# Side-chain replacements in a minibinder against an HPt domain-containing protein

The target was an HPt domain-containing protein from Sphingomonadales.

Target sequence: MNMHTPNDHGLAERVRAHFPDAEGAELAHRVTLLRAIDHAAALRGSTDSWLAAECAKLAHDVASMFVFRRDESVDRLEEATRLSRNLVSAAMRAAALNDPVTPL

Starting binder sequence: MKVYAVVMEEGDSFRLEANGTEIEARFEDGRLRVENKSDSGERALLLVEALDENGEEFMEALIELPAGREKVISADESESPDRFKIYIAVR

Structure prediction before any mutation:
Amino acid sequence: MNMHTPNDHGLAERVRAHFPDAEGAELAHRVTLLRAIDHAAALRGSTDSWLAAECAKLAHDVASMFVFRRDESVDRLEEATRLSRNLVSAAMRAAALNDPVTPL
Amino acid sequence: MKVYAVVMEEGDSFRLEANGTEIEARFEDGRLRVENKSDSGERALLLVEALDENGEEFMEALIELPAGREKVISADESESPDRFKIYIAVR
């Protein structure tokens, strides 16, 4: 049972268009980098926080640098994934600081 | 993508409705259950932090939650969360 959800399938297809033999951990990390690019762009475009925007920009730049890089080891892709996701998380924390705790 | 933040203690329930997206969360029995109750549309991005009794984070997870889906977040057997802090980004 491969990742056949419409989102996962489409992202895996984008990776395989560049790397037809990508599978396993390499494919998973590259798909995750594509997701990080999407999240970072959305956060950057919608936040009033300059810190959140800067964190999102860095997340986007890191993920974009590695997502289609040739001859990259799985370990380096994993590091890029961790860094880009940590930067997305930092952007979310920063964005929330500009907005008080929201009542229900 | 607006980001909302909430802190939940055992027994708490929370509901967010924004931009046509509805997120519900419930903290019960040491577990956090989050559901994207939207019929269709954009996935929600959640950052979930588990905090101990001293307010120190011991677990975090960045989660994509598609419309109509739910996820249960629990800590390992070694530690029960005192609180969850949840950041919710919706489009």
């Amino acid at each position: 049972m491969n990742m056949h959800t419409p989102n996962d399938h489409g992202l895996a297809e984008r990776v395989r268009a560049h790397f037809p033999d990508a599978e396993g951990a390499e494919l998973a990390h590259r798909v995750t980098l594509l997701r990080a690019i999407d999240h970072a762009a959305a956060l950057r475009g919608s936040t009033d926080s300059w810190l959140a925007a800067e964190c999102a920009k860095l997340a986007h730049d890191v993920a974009s640098m590695f997502v289609f890089r040739r001859d990259e080891s799985v370990d380096r892709l994993e590091e890029a994934t961790r860094l880009s996701r940590n930067l997305v998380s930092a952007a979310m924390r920063a964005a929330a600081l500009n907005d008080p705790v929201t009542p229900l | 993508m607006k980001v909302y933040a909430v802190v939940m203690e055992e027994g708490d329930s929370f509901r967010l409705e924004a931009n046509g997206t509805e997120i519900e969360a419930r903290f019960e029995d040491g577990r956090l259950r989050v559901e994207n109750k939207s019929d269709s549309g954009e996935r929600a991005l959640l950052l979930v932090e588990a905090l101990d009794e001293n307010g120190e984070e011991f677990m975090e997870a960045l989660i994509e939650l598609p419309a109509g889906r739910e996820k249960v977040i629990s800590a390992d057997e070694s530690e029960s969360p005192d609180r969850f802090k949840i950041y919710i980004a919706v489009r």

Every statement about binding here came from a prediction, with structures and outcomes alike computed rather than measured.

## 1. F14M

The binder's F14, on strand 2, rested against target L104. With F14M, engagement with the target was predicted to remain about steady, and the parent sequence, meaning the best design so far, was kept. Methionine only grazed L104, suggesting that the ring's contact contributed little.

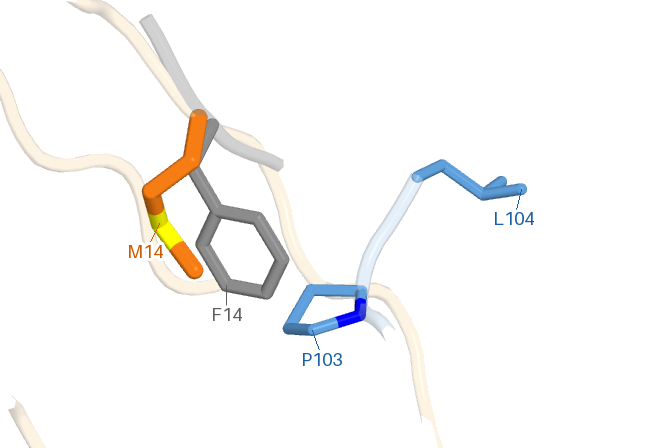
F14M near target P103 and L104, with the old side chain gray, the new one orange and target residues blue. Each close-up shows one of several predicted models, with close polar atoms joined by dashes; the text follows the consensus of the predictions, so the two can differ.

## 2. G41D

The binder's G41 lay in a loop, without lasting target contact. With G41D applied, predicted binding was reduced. Aspartate made no lasting contact either, so the contacts did not explain the loss. Perhaps the loop needed glycine's backbone freedom.

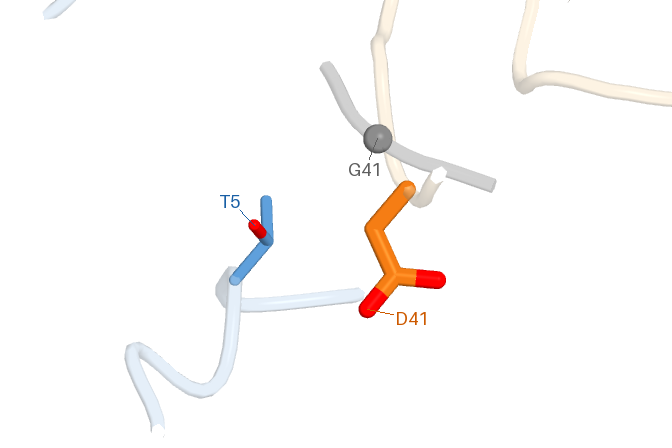
G41D shown with target T5.

## 3. L45F

On strand 5, the binder's L45 nestled against target H39 and M92. Compared with the parent sequence, L45F was predicted to bind far worse. It could not be placed reliably on the target, possibly because the rigid ring did not fit a space suited to leucine.

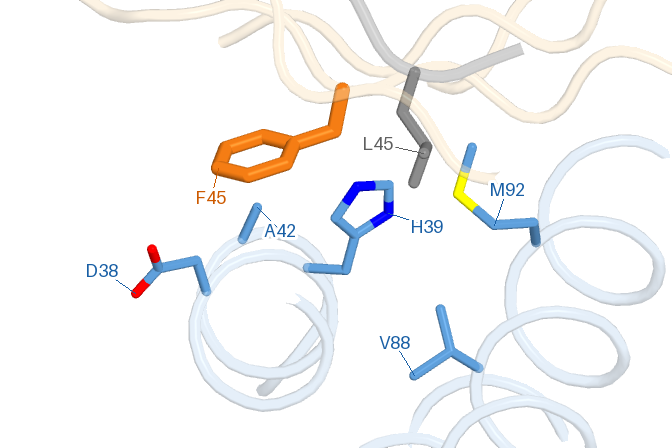
L45F with target D38, H39, A42, V88 and M92.

## 4. L47Q

Farther along strand 5, the binder's L47 lay against target S89, M92 and R93. The computed effect of L47Q was unfavorable for binding. Glutamine kept only S89, and the binder shifted. Despite new hydrogen bonds to target S46 and H39, binder M1 lost target L43 and binder L45 lost target M92. A polar amide was probably a poor substitute for leucine's hydrophobic packing.

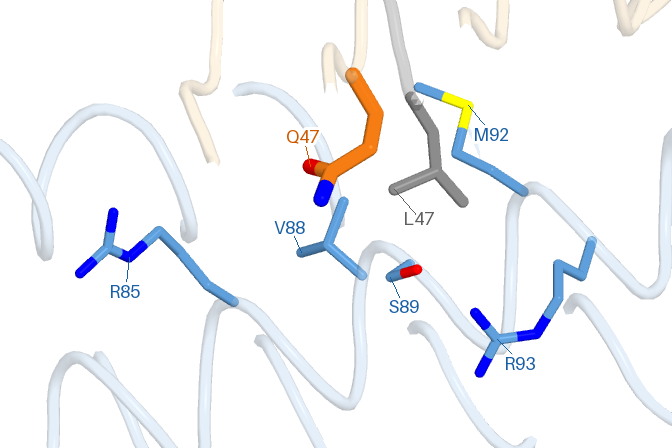
L47Q with target R85, V88, S89, M92 and R93.

## 5. M1F

In the binder's opening loop, M1 touched target A42 and L43 and made a backbone hydrogen bond to target S46. In the M1F variant, the modelled hold on the target was far weaker. No dependable bound arrangement emerged, and the site may have needed methionine's slim, flexible chain.

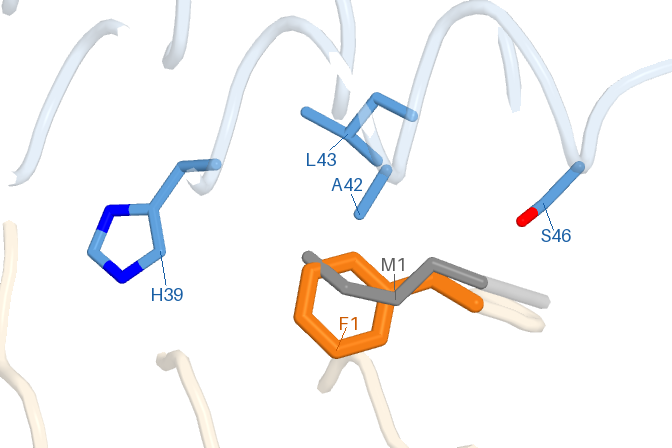
M1F with target H39, A42, L43 and S46.

## 6. L47F

L47F put a ring where the binder's leucine met target S89, M92 and R93. Engagement with the target was predicted to fade. All three contacts survived, and binder R43 gained a salt bridge to target D8, leaving no obvious cause. Leucine's shape may have mattered as well as its hydrophobicity.

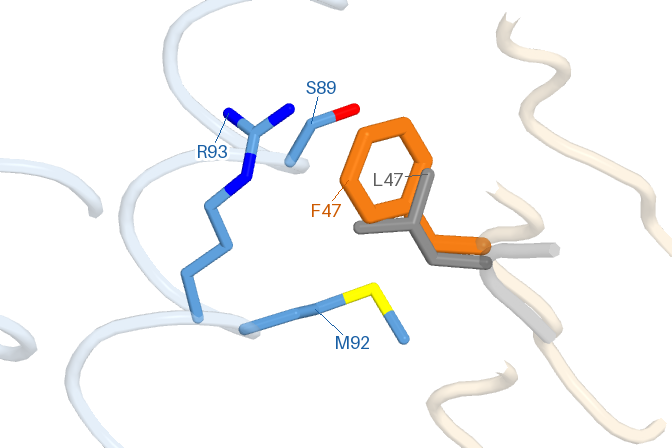
L47F with target S89, M92 and R93.

## 7. E64V

The binder's E64, on strand 6, lay against target R35 and H39, forming a salt bridge with the first and a hydrogen bond with the second. With E64V applied, predicted binding was greatly reduced. The variant had no reliable placement, plausibly because valine's short, nonpolar side chain could supply neither bond.

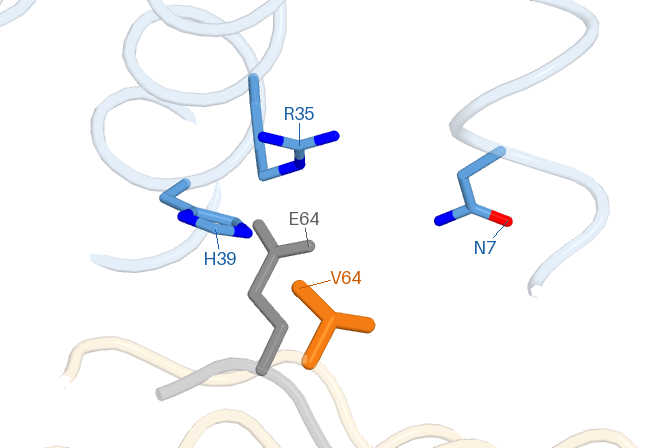
E64V with target N7, R35 and H39.

## 8. L47R

L47R introduced a positive charge where the binder's leucine touched target S89, M92 and R93. Set against the parent sequence, its computed binding was far worse. No convincing complex formed in the model. Burying a charge is costly, and target R93 may also have repelled it. All three replacements here pointed to a need for a medium-sized, nonpolar side chain.

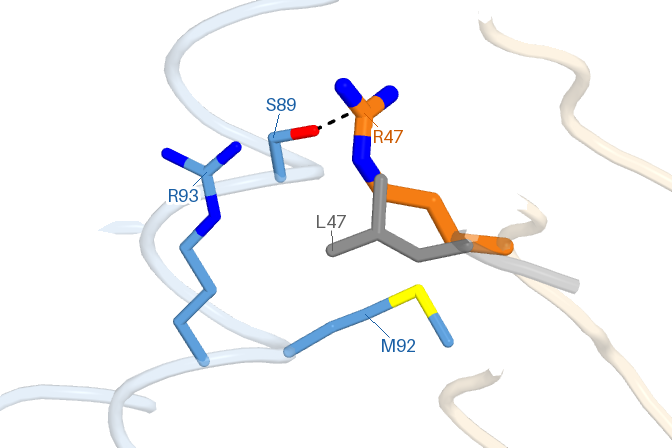
L47R with target S89, M92 and R93.

## 9. E64K

E64K reversed the charge of the binder glutamate that bonded to target R35 and H39. The predicted effect was strongly unfavorable. Again the binder's placement was uncertain. Lysine might have repelled R35, but since neutral valine also fared badly, loss of the carboxylate was the simpler explanation.

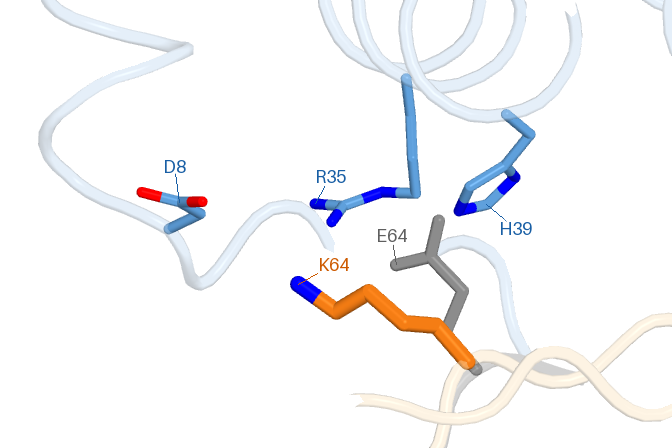
E64K with target D8, R35 and H39.

## 10. R43K

The binder's R43, on strand 5, sat close to another positive charge, target R35. In the R43K variant, the predicted hold was essentially unchanged, and the parent sequence stayed. Lysine made no persistent target contact, while binder Y4 picked up target P103. The neighboring like charges had apparently cost little.

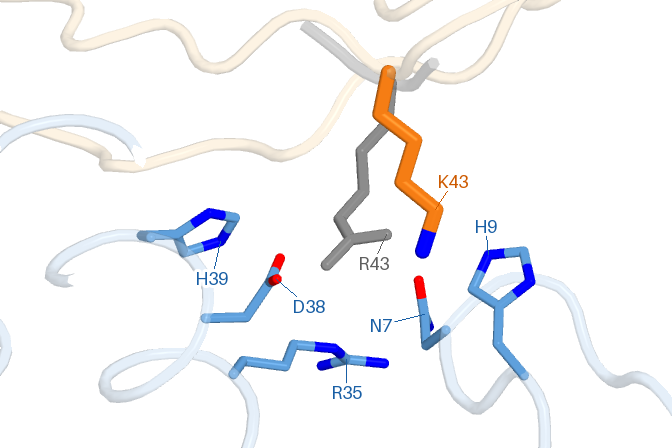
R43K with target N7, H9, R35, D38 and H39.

## 11. L45M

L45M placed an unbranched chain where the binder's leucine met target H39 and M92. Engagement was predicted to fade sharply. Methionine kept both partners and added target L43, so lost contacts could not account for this. Taken with L45F, the result suggested that leucine's compact, branched shape mattered here.

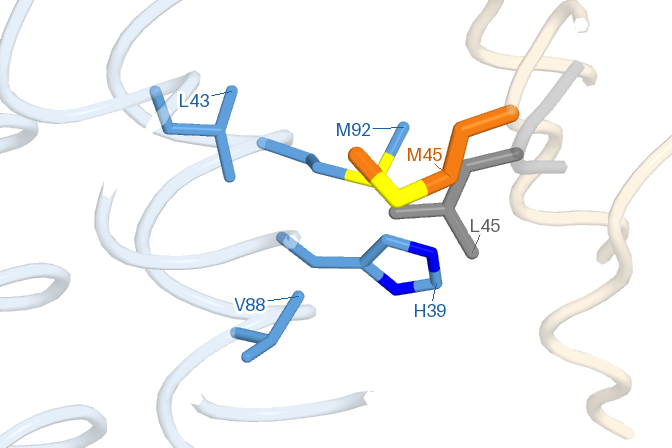
L45M with target H39, L43, V88 and M92.

## 12. E49A

The binder's E49, on strand 5, formed a salt bridge with target R93. With E49A applied, predicted binding was roughly maintained, and the replacement was not adopted. Alanine hardly reached R93, but binder Y87 gained a hydrogen bond to it. Binder E57 and E60 also paired with that arginine, probably making one bridge dispensable.

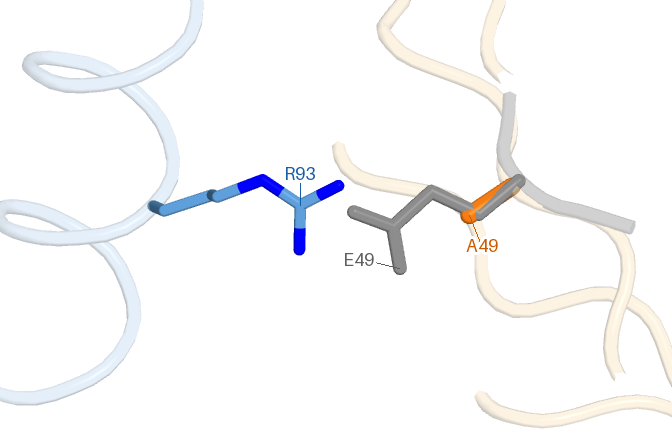
E49A with target R93.

## 13. R91Y

The binder's last residue, R91 on strand 8, formed a salt bridge with target D38. Weighed against the parent sequence, R91Y was predicted to bind better, and it was carried forward. Tyrosine hydrogen-bonded to target D38 and H39 and leaned on target A42. Meanwhile, binder R43 no longer sat near target R35, and binder E64 stopped packing against H39. The gain plausibly came from pairing a polar hydroxyl with a ring able to cover the helix surface.

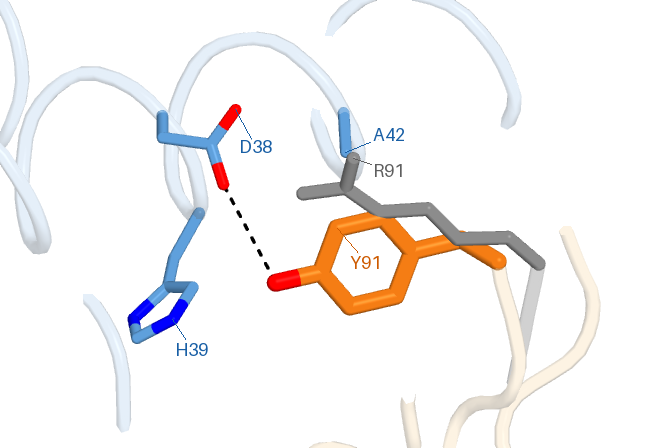
R91Y with target D38, H39 and A42.

## 14. V6L

On strand 1 of the new parent sequence, V6 had no regular contact with the target. The computed effect of V6L was about neutral, so valine stayed. Leucine merely brushed target V101, presumably too lightly to matter.

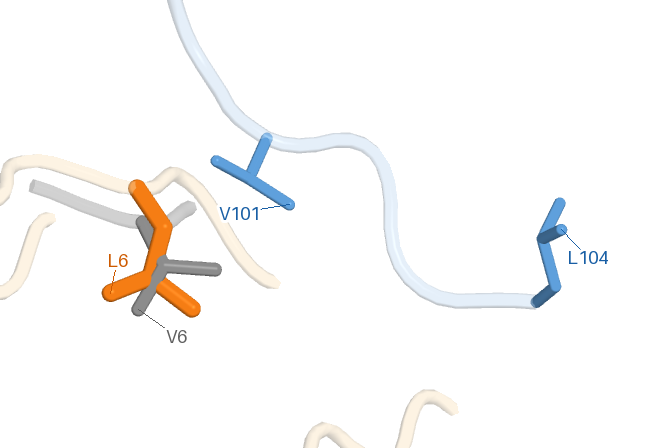
V6L with target V101 and L104.

## 15. M1F

M1F was tried again, now alongside R91Y, with the binder's methionine still contacting target A42, L43 and S46. The predicted hold on the target was far weaker. Phenylalanine touched target L43, S46 and T47 and bonded backbone to backbone with S46, but left A42. Binder Y91 also lost its hydrogen bond to target D38. The ring seemed unable to sit where methionine had.

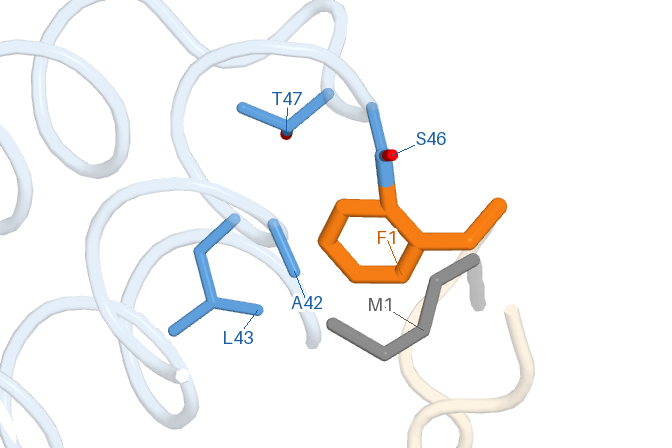
M1F with target A42, L43, S46 and T47.

## 16. M1H

M1H brought a smaller, more polar ring to the binder position that met target A42, L43 and S46. Modelled engagement fell steeply. Histidine only skimmed target S46, T47 and D48, and the binder moved. Its A5 gained a backbone hydrogen bond with target V101, while its Y91 lost the bond to target D38. Like phenylalanine, histidine apparently could not reproduce methionine's fit against both A42 and L43.

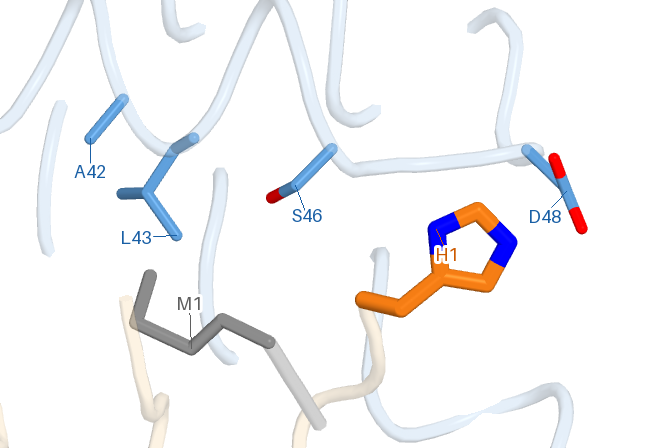
M1H with target A42, L43, S46 and D48.

## 17. L62F

The binder's L62, on strand 6, pressed against target R85 and V88, with a backbone hydrogen bond to R85. With L62F applied, binding was expected to be greatly reduced. Phenylalanine touched both residues but lost that bond, and binder Y91 lost its bond to target D38. The extra bulk may have pushed these partners out of alignment.

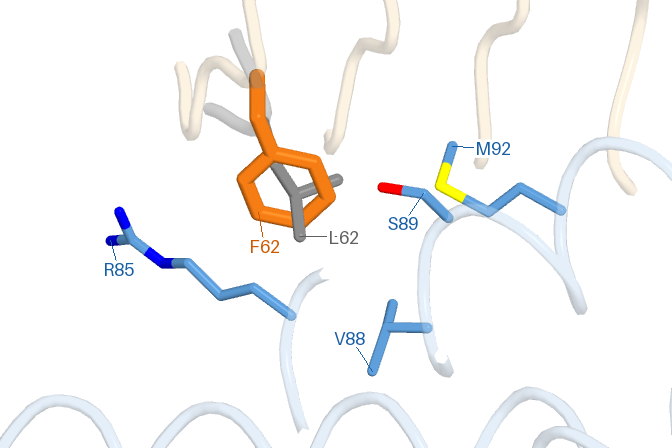
L62F with target R85, V88, S89 and M92.

## 18. A5W

The binder's A5, on strand 1, made only faint contact with target A96. Compared with the parent sequence, A5W was predicted to bind better, and it was kept alongside R91Y. Tryptophan hydrogen-bonded to the backbone of target L97, lay against target D99 and P100, and paired its backbone with that of target V101. Binder K2 and Y4 gained packing against L97, and binder V3 a backbone hydrogen bond with it. The large indole probably helped settle the target's tail along the binder's first strand.

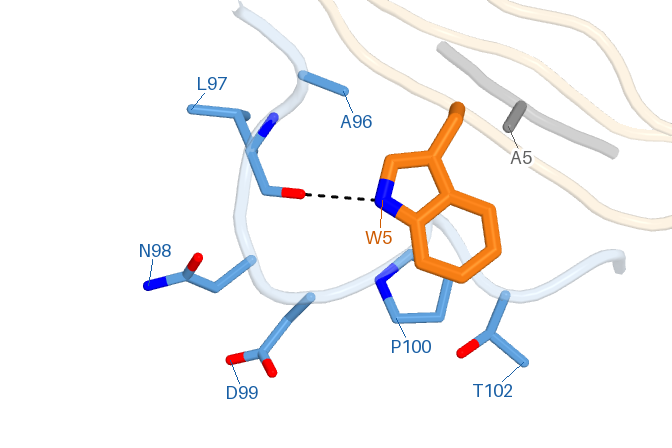
A5W with target A96, L97, N98, D99, P100 and T102.

## 19. R43P

In this parent sequence, the binder's R43 on strand 5 formed a salt bridge with target D38. The predicted effect of R43P was strongly unfavorable, and it was discarded. Proline had no lasting target contact. Some packing appeared elsewhere, but binder K2 lost target L97 and binder W5 lost target D99. Since lysine had earlier been tolerated without a lasting contact, a likely cause was strand distortion by proline, which lacks a backbone NH.

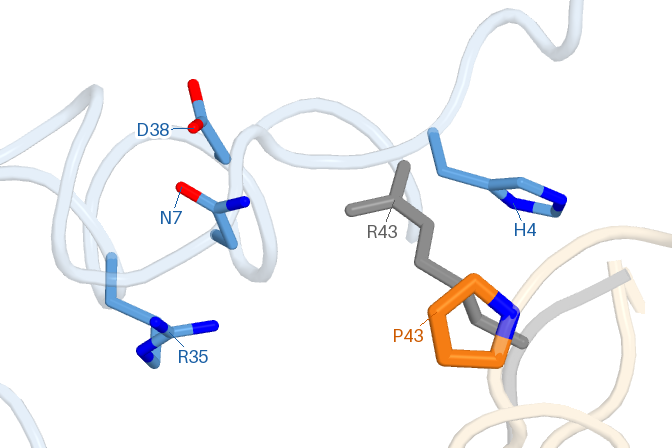
R43P with target H4, N7, R35 and D38.

## The final design

The best design carried A5W/R91Y. It was predicted to bind far better than the start, with a confidently modelled interface.

Final binder sequence: MKVYWVVMEEGDSFRLEANGTEIEARFEDGRLRVENKSDSGERALLLVEALDENGEEFMEALIELPAGREKVISADESESPDRFKIYIAVY

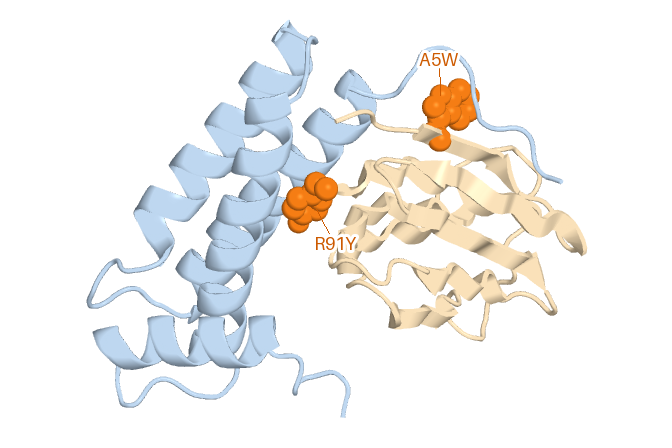
The final complex, with the target pale blue, the binder pale orange and the A5W/R91Y side chains as orange spheres.

## What this target wanted from a binder

Against the target's helices, the predictions favored closely fitted nonpolar side chains: methionine at binder position 1 and leucine at 45, 47 and 62. They also favored glutamate at 64, facing target R35 and H39. Acidic binder residues surrounded target R93, although E49 could be spared, and positions 6 and 14 tolerated the nonpolar replacements tried.

The predicted gains came from aromatic residues that could both pack and hydrogen-bond: tyrosine at binder position 91 beside target D38 and A42, and tryptophan at 5 along the target's tail. The predictions argued against rings at binder positions 1, 45, 47 and 62, methionine at 45, polar or charged residues at 47, loss of the acid at 64, aspartate at 41 and proline at 43.